Reading a Minibinder Interface on a Flavonifractor S24/S26 Peptidase Domain Protein, Change by Change

The target is a Peptidase S24/S26A/S26B/S26C domain-containing protein from Flavonifractor, and the sequence used may be one domain of it: MSKPVSPLEREILSGNPVVTMTSGDSMEPLLFDHDTRVVIRRAEGPLKRGDLPVYRRPSGQFVMHRVVRVGKNCYYTRGDNRYGTERVPQEWMLGVVTEIYRKERHFPVTDWRYRLYVALWGGLYPIRYLVHRGKAWIRKVR

The binder is a 67-residue minibinder, and its starting sequence is: DSLYKYLKKYGLKPSGIPDPEIFKKNEKKYYEELKKKSGGDPEALKAFEEIAKLMFRSLGLEEVSVD

Predicted complex (target, then binder):
Amino acid sequence: MSKPVSPLEREILSGNPVVTMTSGDSMEPLLFDHDTRVVIRRAEGPLKRGDLPVYRRPSGQFVMHRVVRVGKNCYYTRGDNRYGTERVPQEWMLGVVTEIYRKERHFPVTDWRYRLYVALWGGLYPIRYLVHRGKAWIRKVR
Amino acid sequence: DSLYKYLKKYGLKPSGIPDPEIFKKNEKKYYEELKKKSGGDPEALKAFEEIAKLMFRSLGLEEVSVD
């Protein structure tokens, strides 16, 4: 038995854009808890590396993490401020972020400043990961 | 194009517009301010109507976790 379709899921799947608030800190410095809103549209086709999808876990939770790798029938996602990667079946995917509202600022995901952020943050991940592993090692030997 | 382009063009602030609940409370006020400042610019009013559709469609929807 599948979970009941929620209002948010229904609206995303309708193909019309919706706006919602984001919660949590795993997408900092881009998105801040209960401060940022995003516009979500139904995914019209395969997602690409760098896309910011919204998917629903079996628990019913709606999650927004960045695609860092595309698999055969799945996506690998990671929060911008996280180091772990989640394997997400393609059937969990609902929509993709197209616009971001932060206070009185608005920009589409096609904005060059946003695209630069995505490229740089993603490209620096190996360094951030090594720093993270080094901190964990130091804590362990203390 | 986007409503924010016309708000900037006519010296208006986008206060409350990205929040569906605040937008619902203030829709008429925002519309009349835009209409007055724009002189009834049909493209500006069309952009407003598209945002209104987005906001009313988004009332009461769940938040998305980034955790």
């Amino acid at each position: 038995m599948s979970k009941p379709v929620s209002p948010l899921e229904r609206e995303i799947l309708s193909g019309n854009p919706v706006v919602t608030m984001t919660s949590g800190d795993s997408m900092e410095p881009l998105l801040f808890d209960h401060d940022t809103r995003v516009v979500i549209r139904r995914a019209e086709g395969p997602l690409k590396r760098g896309d910011l999808p919204v998917y629903r876990r079996p628990s019913g939770q709606f999650v927004m993490h960045r695609v860092v790798r595309v698999g055969k029938n799945c996506y690998y996602t990671r929060g911008d401020n996280r180091y772990g990667t989640e394997r997400v079946p393609q059937e969990w995917m609902l929509g993709v972020v197209t616009e971001i509202y932060r206070k009185e600022r608005h920009f589409p995901v096609t904005d060059w400043r946003y695209r630069l952020y995505v490229a740089l943050w993603g490209g620096l991940y190996p360094i951030r990961y090594l720093v993270h592993r080094g901190k964990a090692w130091i804590r362990k030997v203390r | 194009d986007s409503l924010y382009k016309y708000l900037k063009k006519y010296g208006l602030k986008p206060s409350g517009i990205p929040d569906p609940e605040i937008f619902k409370k203030n829709e008429k006020k925002y519309y009349e301010e835009l209409k007055k400042k724009s002189g009834g610019d049909p493209e500006a009013l069309k952009a407003f109507e598209e945002i209104a559709k987005l906001m009313f469609r988004s009332l009461g929807l769940e938040e998305v976790s980034v955790d």

Every structure and outcome below is computed, not measured: each effect comes from a structure prediction model's judgement of the interface, and no experiment has confirmed any of them.

In the starting model, the binder's third helix lies against the target's Pro17, Val18 and Val19. There Leu54 packs on all three, and Arg57 packs on Asn16, Pro17 and Val18 while its side chain hydrogen-bonds to the backbone of Pro17. After the helix, Leu61 covers the target's Pro7, Leu8, Glu11 and Val18, and Glu62 hydrogen-bonds to Ser6 and the backbone of Leu8. The chain then forms a short strand, binder residues 64 to 66, which pairs through backbone hydrogen bonds with the target's Met21, Ser23, Phe62 and Met64. At the far edge, the binder's Tyr4 rests on Tyr101 and His106, and Asp19 forms a salt bridge with Arg37. Each trial below alters the best design so far, called the parent.

The first trial is p.Arg57Gln + p.Glu63Leu. Arg57, on helix 3, has the contacts just described; Glu63, in the loop before the strand, packs on the target's Met21 and hydrogen-bonds to His34. The pair is predicted to destabilize the complex strongly, and the parent stays. The model finds no trustworthy arrangement, so new contacts cannot be read. Both changes remove a charge beside polar target groups, which may contribute, but the two effects cannot be separated.

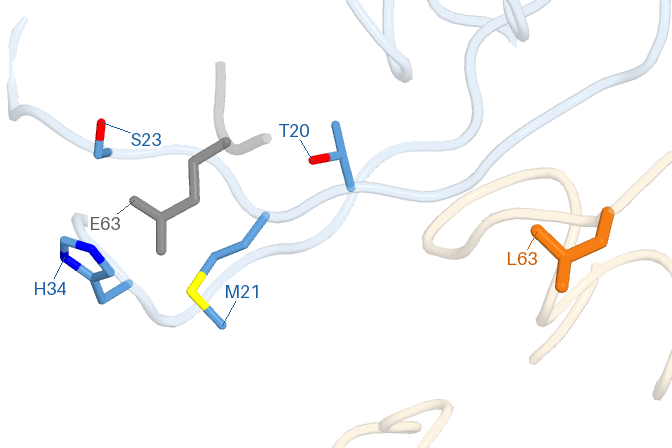
The p.Glu63Leu change laid onto the earlier design's pose, with the old side chain in gray, the new one in orange, and the target's Thr20, Met21, Ser23 and His34 in blue. In every panel, a dashed line is a polar contact in that particular model; the text follows the consensus of the predictions, so the two can differ.

The second trial is p.Val66Met + p.Asp67Asn, at the end of the strand. Val66 packs on the target's Gly24, Asp25, Ser26, Met27 and Met64. Asp67 forms a salt bridge with Arg82 and hydrogen-bonds to the backbone of Asp25 and Ser26, though it also sits near Asp25's like charge. The double change outperforms the parent in silico and becomes the new parent. Met66 now reaches Thr22, Leu31 and Phe32, while Asn67 keeps only its packing on Gly24. The longer hydrophobic side chain probably suits this pocket, although the contribution of Asn67 is not isolated.

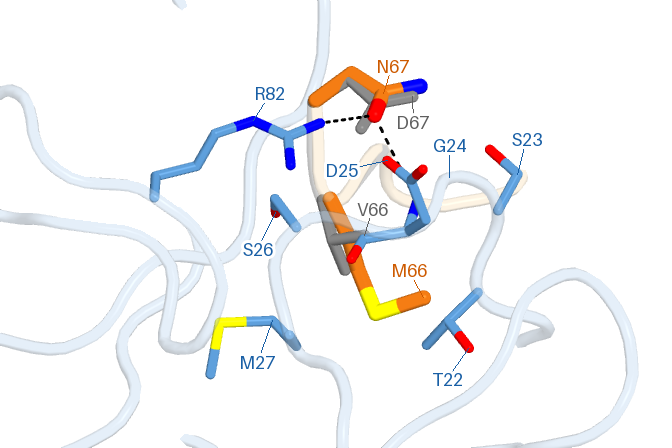
The p.Val66Met and p.Asp67Asn changes beside the target's Thr22, Ser23, Gly24, Asp25, Ser26, Met27 and Arg82.

The third trial is p.Pro14Leu + p.Met66Ile + p.Asn67Asp. Pro14, in a loop, packs on the target's Glu104; Met66 and Asn67 are as just described. The combination underperforms the parent, which is retained. Leu14 has no steady contact, and Ile66 loses Thr22, Leu31 and Phe32. Asp67 regains its salt bridge with Arg82, along with its closeness to Asp25. Ile66's shorter reach is a plausible part of the loss.

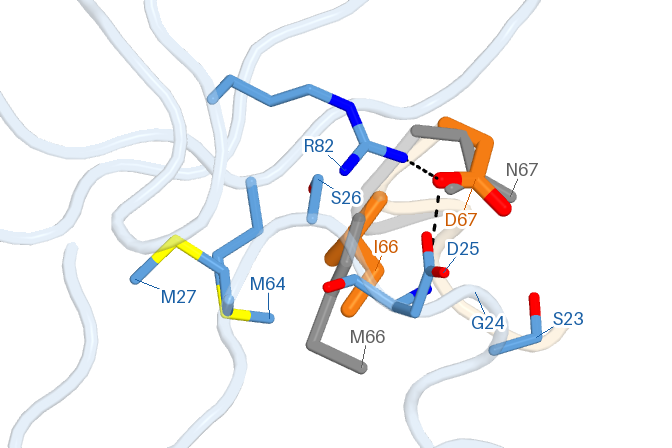
The p.Met66Ile and p.Asn67Asp changes near the target's Ser23, Gly24, Asp25, Ser26, Met27, Met64 and Arg82.

The fourth trial is p.Leu54Ser + p.Arg57Ala + p.Asn67Asp. Leu54 covers Pro17, Val18 and Val19 of the target, Arg57 holds the backbone of Pro17, and Asn67 packs on Gly24. This triple change is predicted to be severely destabilizing, so the parent is unchanged. The modelled complex has no dependable pose. Replacing a greasy side chain with a small polar one against two valines may be costly, but the other changes could matter as much.

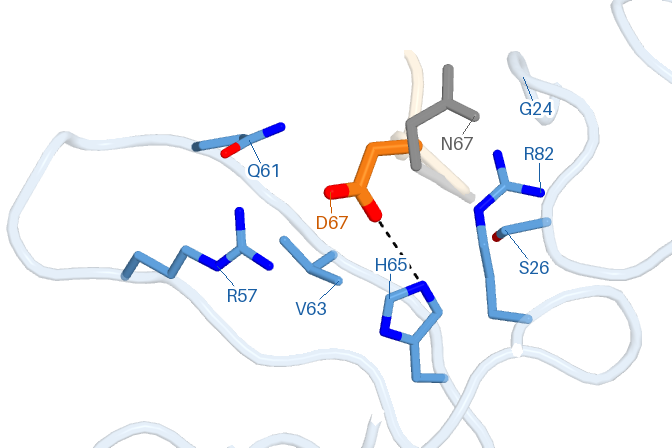
The p.Asn67Asp change with the target's Gly24, Ser26, Arg57, Gln61, Val63, His65 and Arg82.

The fifth trial is p.Asp19Ser + p.Arg57Gln + p.Glu63Asp. Asp19, in a loop, pairs with the target's Arg37; Arg57 and Glu63 keep the roles already given. The outcome is a large predicted loss, and the parent carries on. Again the placement is too uncertain to read. Serine cannot replace Asp19's charge opposite Arg37, which may weaken that edge, but no single change can be blamed.

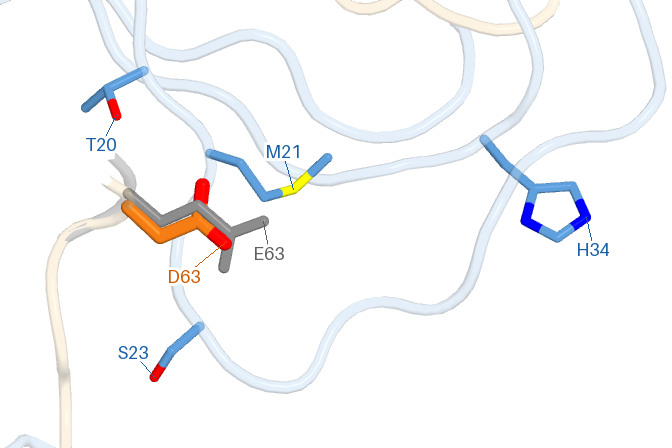
The p.Glu63Asp change beside the target's Thr20, Met21, Ser23 and His34.

The sixth trial is p.Pro18Ala + p.Ile51Ala + p.Leu54Phe. Pro18, in a loop, packs on the target's Arg37 and Tyr101; Ile51, on helix 3, only grazes Tyr101; Leu54 sits on the Pro17 to Val19 stretch. The set underperforms in silico, leaving the parent in place. Ala18 loses Arg37, Ala51 makes no steady contact, and Phe54 loses Val18. Elsewhere the binder's Tyr4 drops its contact with Tyr101. The smaller alanines probably cover less of the target.

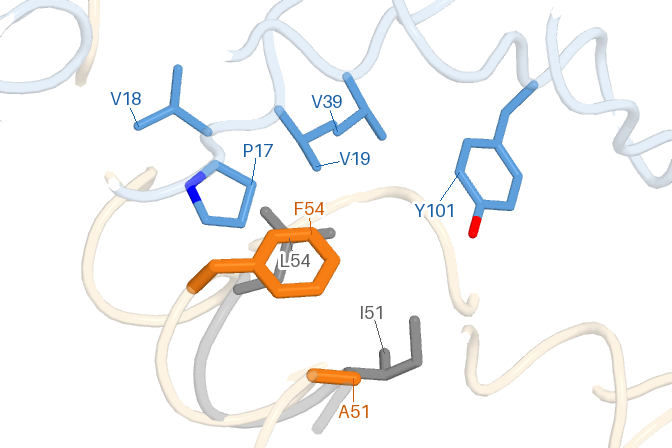
The p.Leu54Phe and p.Ile51Ala changes near the target's Pro17, Val18, Val19, Val39 and Tyr101.

The seventh trial is p.Glu62Tyr + p.Met66Gln. Glu62, in the loop before the strand, hydrogen-bonds to Ser6 and the backbone of Leu8 and packs on Leu8 and Phe62; Met66 fills the pocket that includes Leu31 and Phe32. The pair is predicted to destabilize the complex greatly, and the parent remains. Tyr62 keeps only its backbone hydrogen bond to Thr20. Gln66 gains hydrogen bonds to Thr22 and the backbones of Gly24 and Met27, yet loses Leu31, Phe32 and Met64. A polar side chain seems a poor exchange in that greasy pocket.

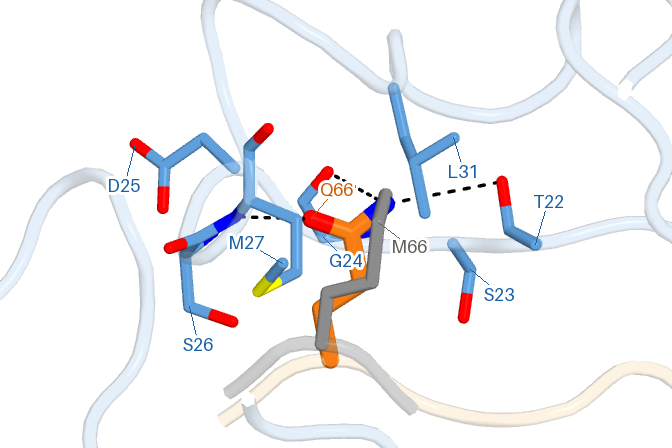
The p.Met66Gln change among the target's Thr22, Ser23, Gly24, Asp25, Ser26, Met27 and Leu31.

The eighth trial is p.Pro20Leu + p.Leu54Ile. Pro20, on helix 2, packs on the target's Val19, a residue Leu54 also touches. The two changes together are predicted to be destabilizing, and the parent is kept. Leu20 merely grazes Val19 and Arg37, whereas Ile54 retains all of Leu54's contacts. The binder's Tyr4 again loses Tyr101, and Leu61 loses Glu11. The weakened contact at position 20 may contribute; the contacts at 54 explain nothing.

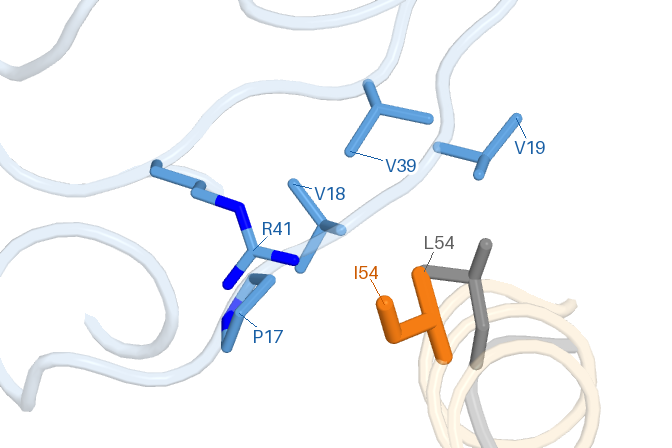
The p.Leu54Ile change against the target's Pro17, Val18, Val19, Val39 and Arg41.

The ninth trial is p.Leu54Ile + p.Glu63Leu. Leu54 faces Pro17, Val18 and Val19; Glu63 packs on Met21 and hydrogen-bonds to His34. The combination underperforms, so the parent holds. Ile54 keeps its three contacts, and Leu63 packs on both Met21 and His34 but lacks the hydrogen bond. That missing polar contact could matter, though the listed contacts do not settle it.

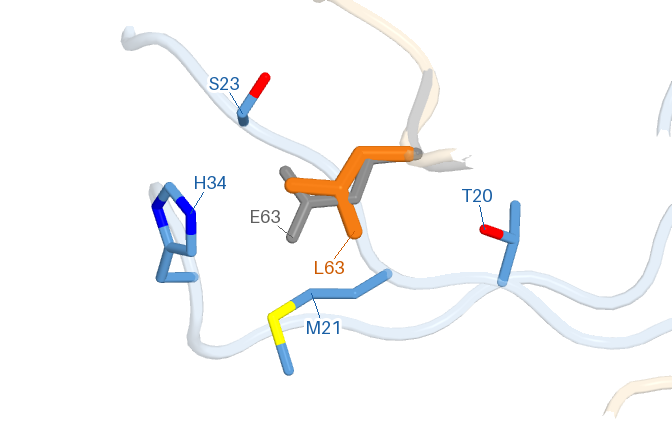
The p.Glu63Leu change with the target's Thr20, Met21, Ser23 and His34.

The tenth trial is p.Leu54Val + p.Glu63Tyr, at the same two positions, whose parent contacts are unchanged. The predicted effect is strongly destabilizing, and the parent is not replaced. No reliable pose emerges, so the contacts give no explanation. Valine is shorter than leucine and may reach the target less well, but tyrosine's share is unknown.

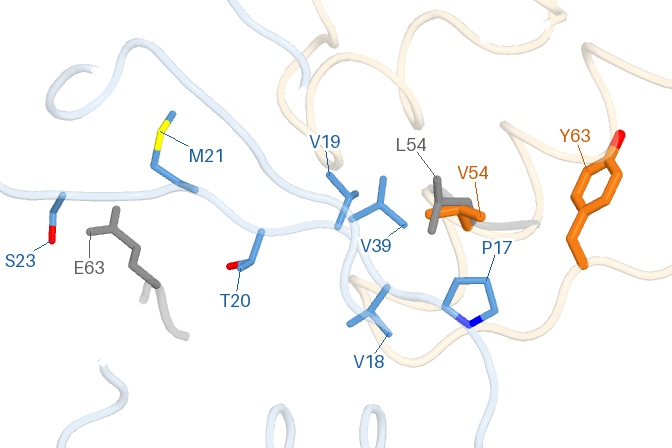
The p.Glu63Tyr and p.Leu54Val changes laid onto the earlier design's pose, with the target's Pro17, Val18, Val19, Thr20, Met21, Ser23 and Val39.

The eleventh trial is p.Leu61Met + p.Glu62Tyr + p.Val64Ile. Leu61 covers Pro7, Leu8, Glu11 and Val18; Glu62 holds Ser6 and Leu8; Val64, on the strand, packs on Thr20, Thr22, Val54, Phe62 and Met64. The triple change fares far worse in silico, and the parent stays. The model loses its confident placement. Tyrosine cannot supply Glu62's negative charge, a possible factor, but the trial does not separate the three positions.

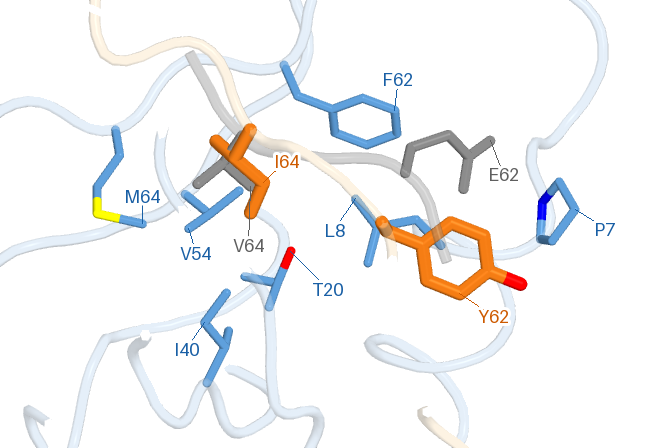
The p.Val64Ile and p.Glu62Tyr changes near the target's Pro7, Leu8, Thr20, Ile40, Val54, Phe62 and Met64.

The twelfth trial is p.Glu63Ala + p.Ser65Glu + p.Met66Phe. Glu63 meets Met21 and His34; Ser65, on the strand, hydrogen-bonds to Gln61 and pairs by backbone with Phe62 and Met64; Met66 fills its pocket. The outcome is another large predicted loss, with the parent retained. Ala63 keeps only Met21, Glu65 barely makes contact and loses its backbone pairing, and Phe66 loses Phe32. The added charge at 65 may disturb the strand, though all three changes weaken contacts.

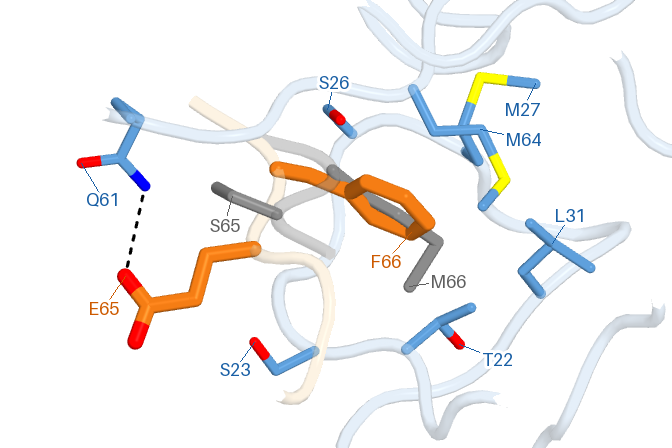
The p.Met66Phe and p.Ser65Glu changes beside the target's Thr22, Ser23, Ser26, Met27, Leu31, Gln61 and Met64.

The thirteenth trial is p.Ser2Met + p.Tyr4Phe. Ser2, near the binder's start, grazes His106; Tyr4, on helix 1, packs on Tyr101, Glu104, Arg105 and His106. The pair is predicted to destabilize the complex, and the parent is unchanged. Met2 makes no steady contact, and Phe4 keeps only His106. The binder's Asp1 also comes near the like charge of Glu99. The reduced coverage fits the result, but the contacts do not show why Phe4 retreats.

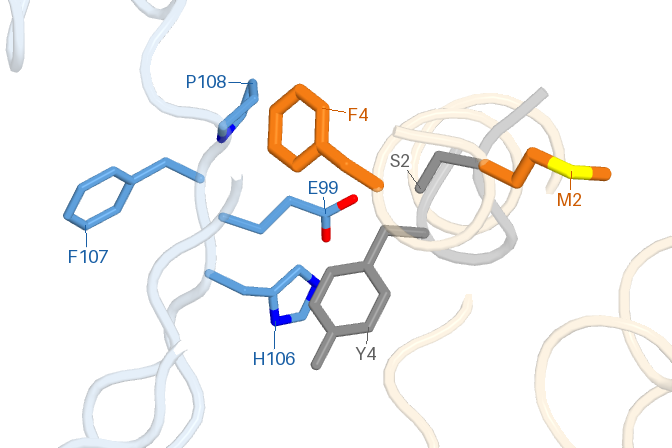
The p.Tyr4Phe and p.Ser2Met changes, with the old binder laid onto the new pose and the target's Glu99, His106, Phe107 and Pro108.

The fourteenth trial is p.Ser2Gln + p.Tyr4Asn, altering the same two sites. It underperforms the parent by a wide margin, so the parent stands. Gln2 has no steady contact. Asn4 hydrogen-bonds to Tyr101 and His106 but packs only on His106. Losing the aromatic ring probably costs more than those hydrogen bonds return.

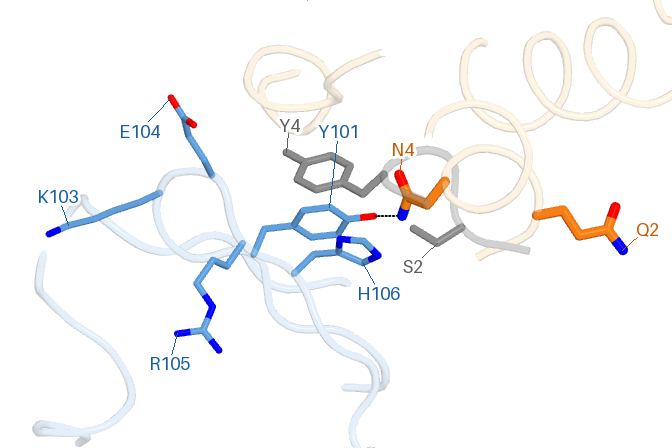
The p.Tyr4Asn and p.Ser2Gln changes near the target's Tyr101, Lys103, Glu104, Arg105 and His106.

The fifteenth trial is p.Glu62Ala + p.Val64Tyr. Glu62 hydrogen-bonds to Ser6 and the backbone of Leu8, and Val64 packs between the target's strands. The pair is predicted to be highly destabilizing; the parent remains. No credible pose is left to inspect. Alanine cannot make Glu62's side-chain hydrogen bonds, which may contribute, as may the much larger tyrosine.

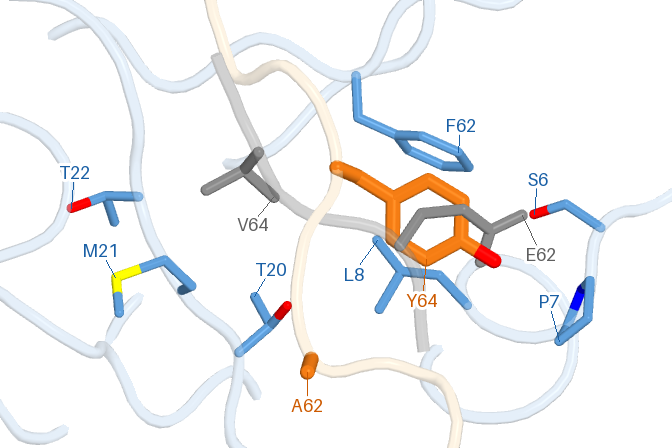
The p.Val64Tyr and p.Glu62Ala changes laid onto the earlier design's pose, with the target's Ser6, Pro7, Leu8, Thr20, Met21, Thr22 and Phe62.

The sixteenth trial is p.Tyr4Trp + p.Pro18Tyr + p.Ser65Ala. Tyr4 packs on the stretch from Glu104 to His106 and on Tyr101; Pro18 touches Arg37 and Tyr101; Ser65 hydrogen-bonds to Gln61. Together they are predicted to stabilize the complex, and this design becomes the new parent. Trp4 packs on Tyr101 and His106, Tyr18 on Tyr101, and Ala65 keeps its backbone pairing without the side-chain hydrogen bond. Asn67 gains a hydrogen bond to the target's Arg57. Two large aromatics beside Tyr101 may help, but individual credit is unresolved.

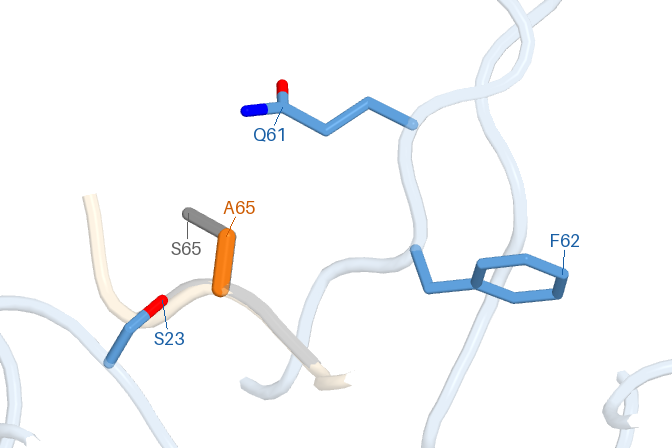
The p.Ser65Ala change beside the target's Ser23, Gln61 and Phe62.

The seventeenth trial is p.Ile51Phe + p.Glu63Trp. Ile51 now has no steady target contact, while Glu63 still packs on Met21 and hydrogen-bonds to His34. The predicted effect is essentially neutral, and the parent is kept. Phe51 only grazes Tyr101. Trp63 packs on Met21, Ser23 and His34, while Val64 loses Phe62. Trp63's broader packing may offset the lost hydrogen bond.

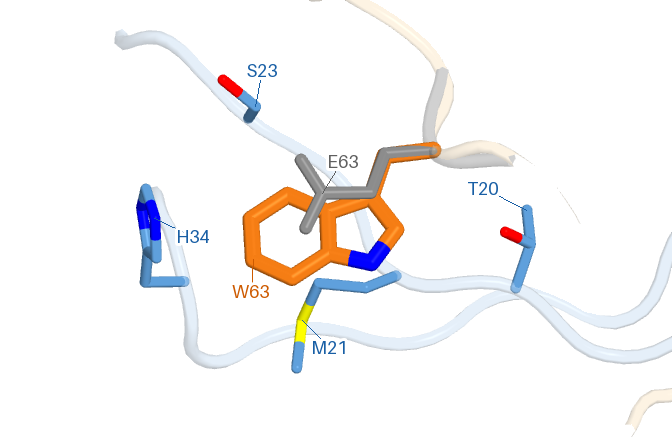
The p.Glu63Trp change with the target's Thr20, Met21, Ser23 and His34.

The eighteenth trial is p.Glu63Trp + p.Ala65Ile. Glu63 has the same contacts as before, and Ala65 packs on Gln61 while pairing by backbone with Phe62 and Met64. The pair outperforms the parent in silico and is carried forward. Trp63 again covers Met21, Ser23 and His34; Ile65 keeps every contact of Ala65. Asn67 gains a backbone hydrogen bond to Arg82 but loses its hydrogen bond to Gln61. The added hydrophobic bulk may help, though the contacts do not show what Ile65 itself adds.

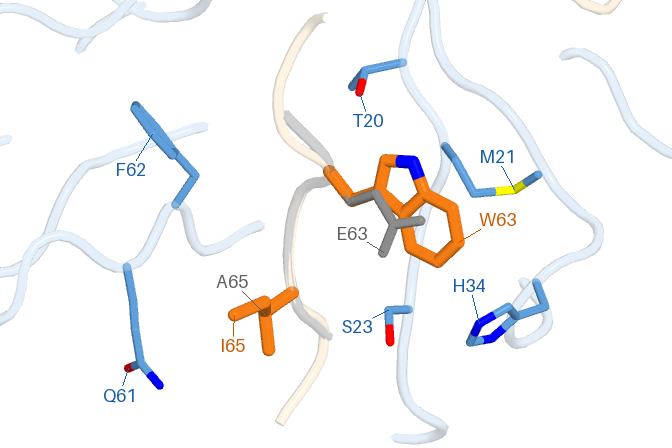
The p.Glu63Trp and p.Ala65Ile changes near the target's Thr20, Met21, Ser23, His34, Gln61 and Phe62.

This last design is the overall best, with a large predicted gain over the start. It carries p.Tyr4Trp + p.Pro18Tyr + p.Glu63Trp + p.Ser65Ile + p.Val66Met + p.Asp67Asn: DSLWKYLKKYGLKPSGIYDPEIFKKNEKKYYEELKKKSGGDPEALKAFEEIAKLMFRSLGLEWVIMN

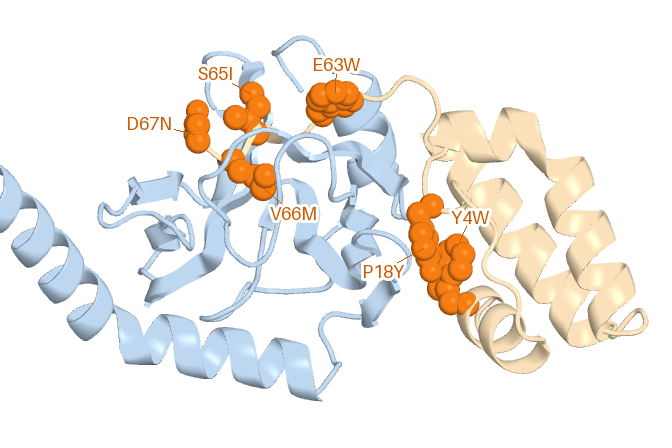
The whole final complex, with the target in pale blue, the binder in pale orange, and the side chains that differ from the start as orange spheres.

What does this target want from a binder? The predictions favor a strand, binder residues 64 to 66, that pairs with the target's backbone on both sides. At 66 they favor a long, flexible hydrophobic side chain: methionine is in the best design, while every trial bringing in isoleucine, glutamine or phenylalanine does worse, always alongside other changes. At 65, neutral alanine and isoleucine appear in gains and charged glutamate in a large loss. Valine is the safe choice at 64, since isoleucine and tyrosine both appear in failed combinations.

Beside the strand, the predictions favor keeping Glu62 for Ser6 and Leu8, and Leu61 for the neighboring greasy patch. Tryptophan at 63 suits Met21 and His34 in one neutral and one favorable trial; smaller replacements and tyrosine appear only in losing ones. On helix 3, Leu54 and Arg57 are best left alone, because every trial altering either one loses. Even so, isoleucine at 54 keeps its contacts, so the reason there is open.

At the far edge, broad aromatics at 4 and 18 are favored near Tyr101 and His106, and Asp19 is worth keeping opposite Arg37. The things to avoid are polar side chains in the pocket around Met66, lost charge at 57 or 62, and trimmed side chains along helix 3. Most changes were tested in combination, so these are leanings of the model to be tested one at a time, not settled rules.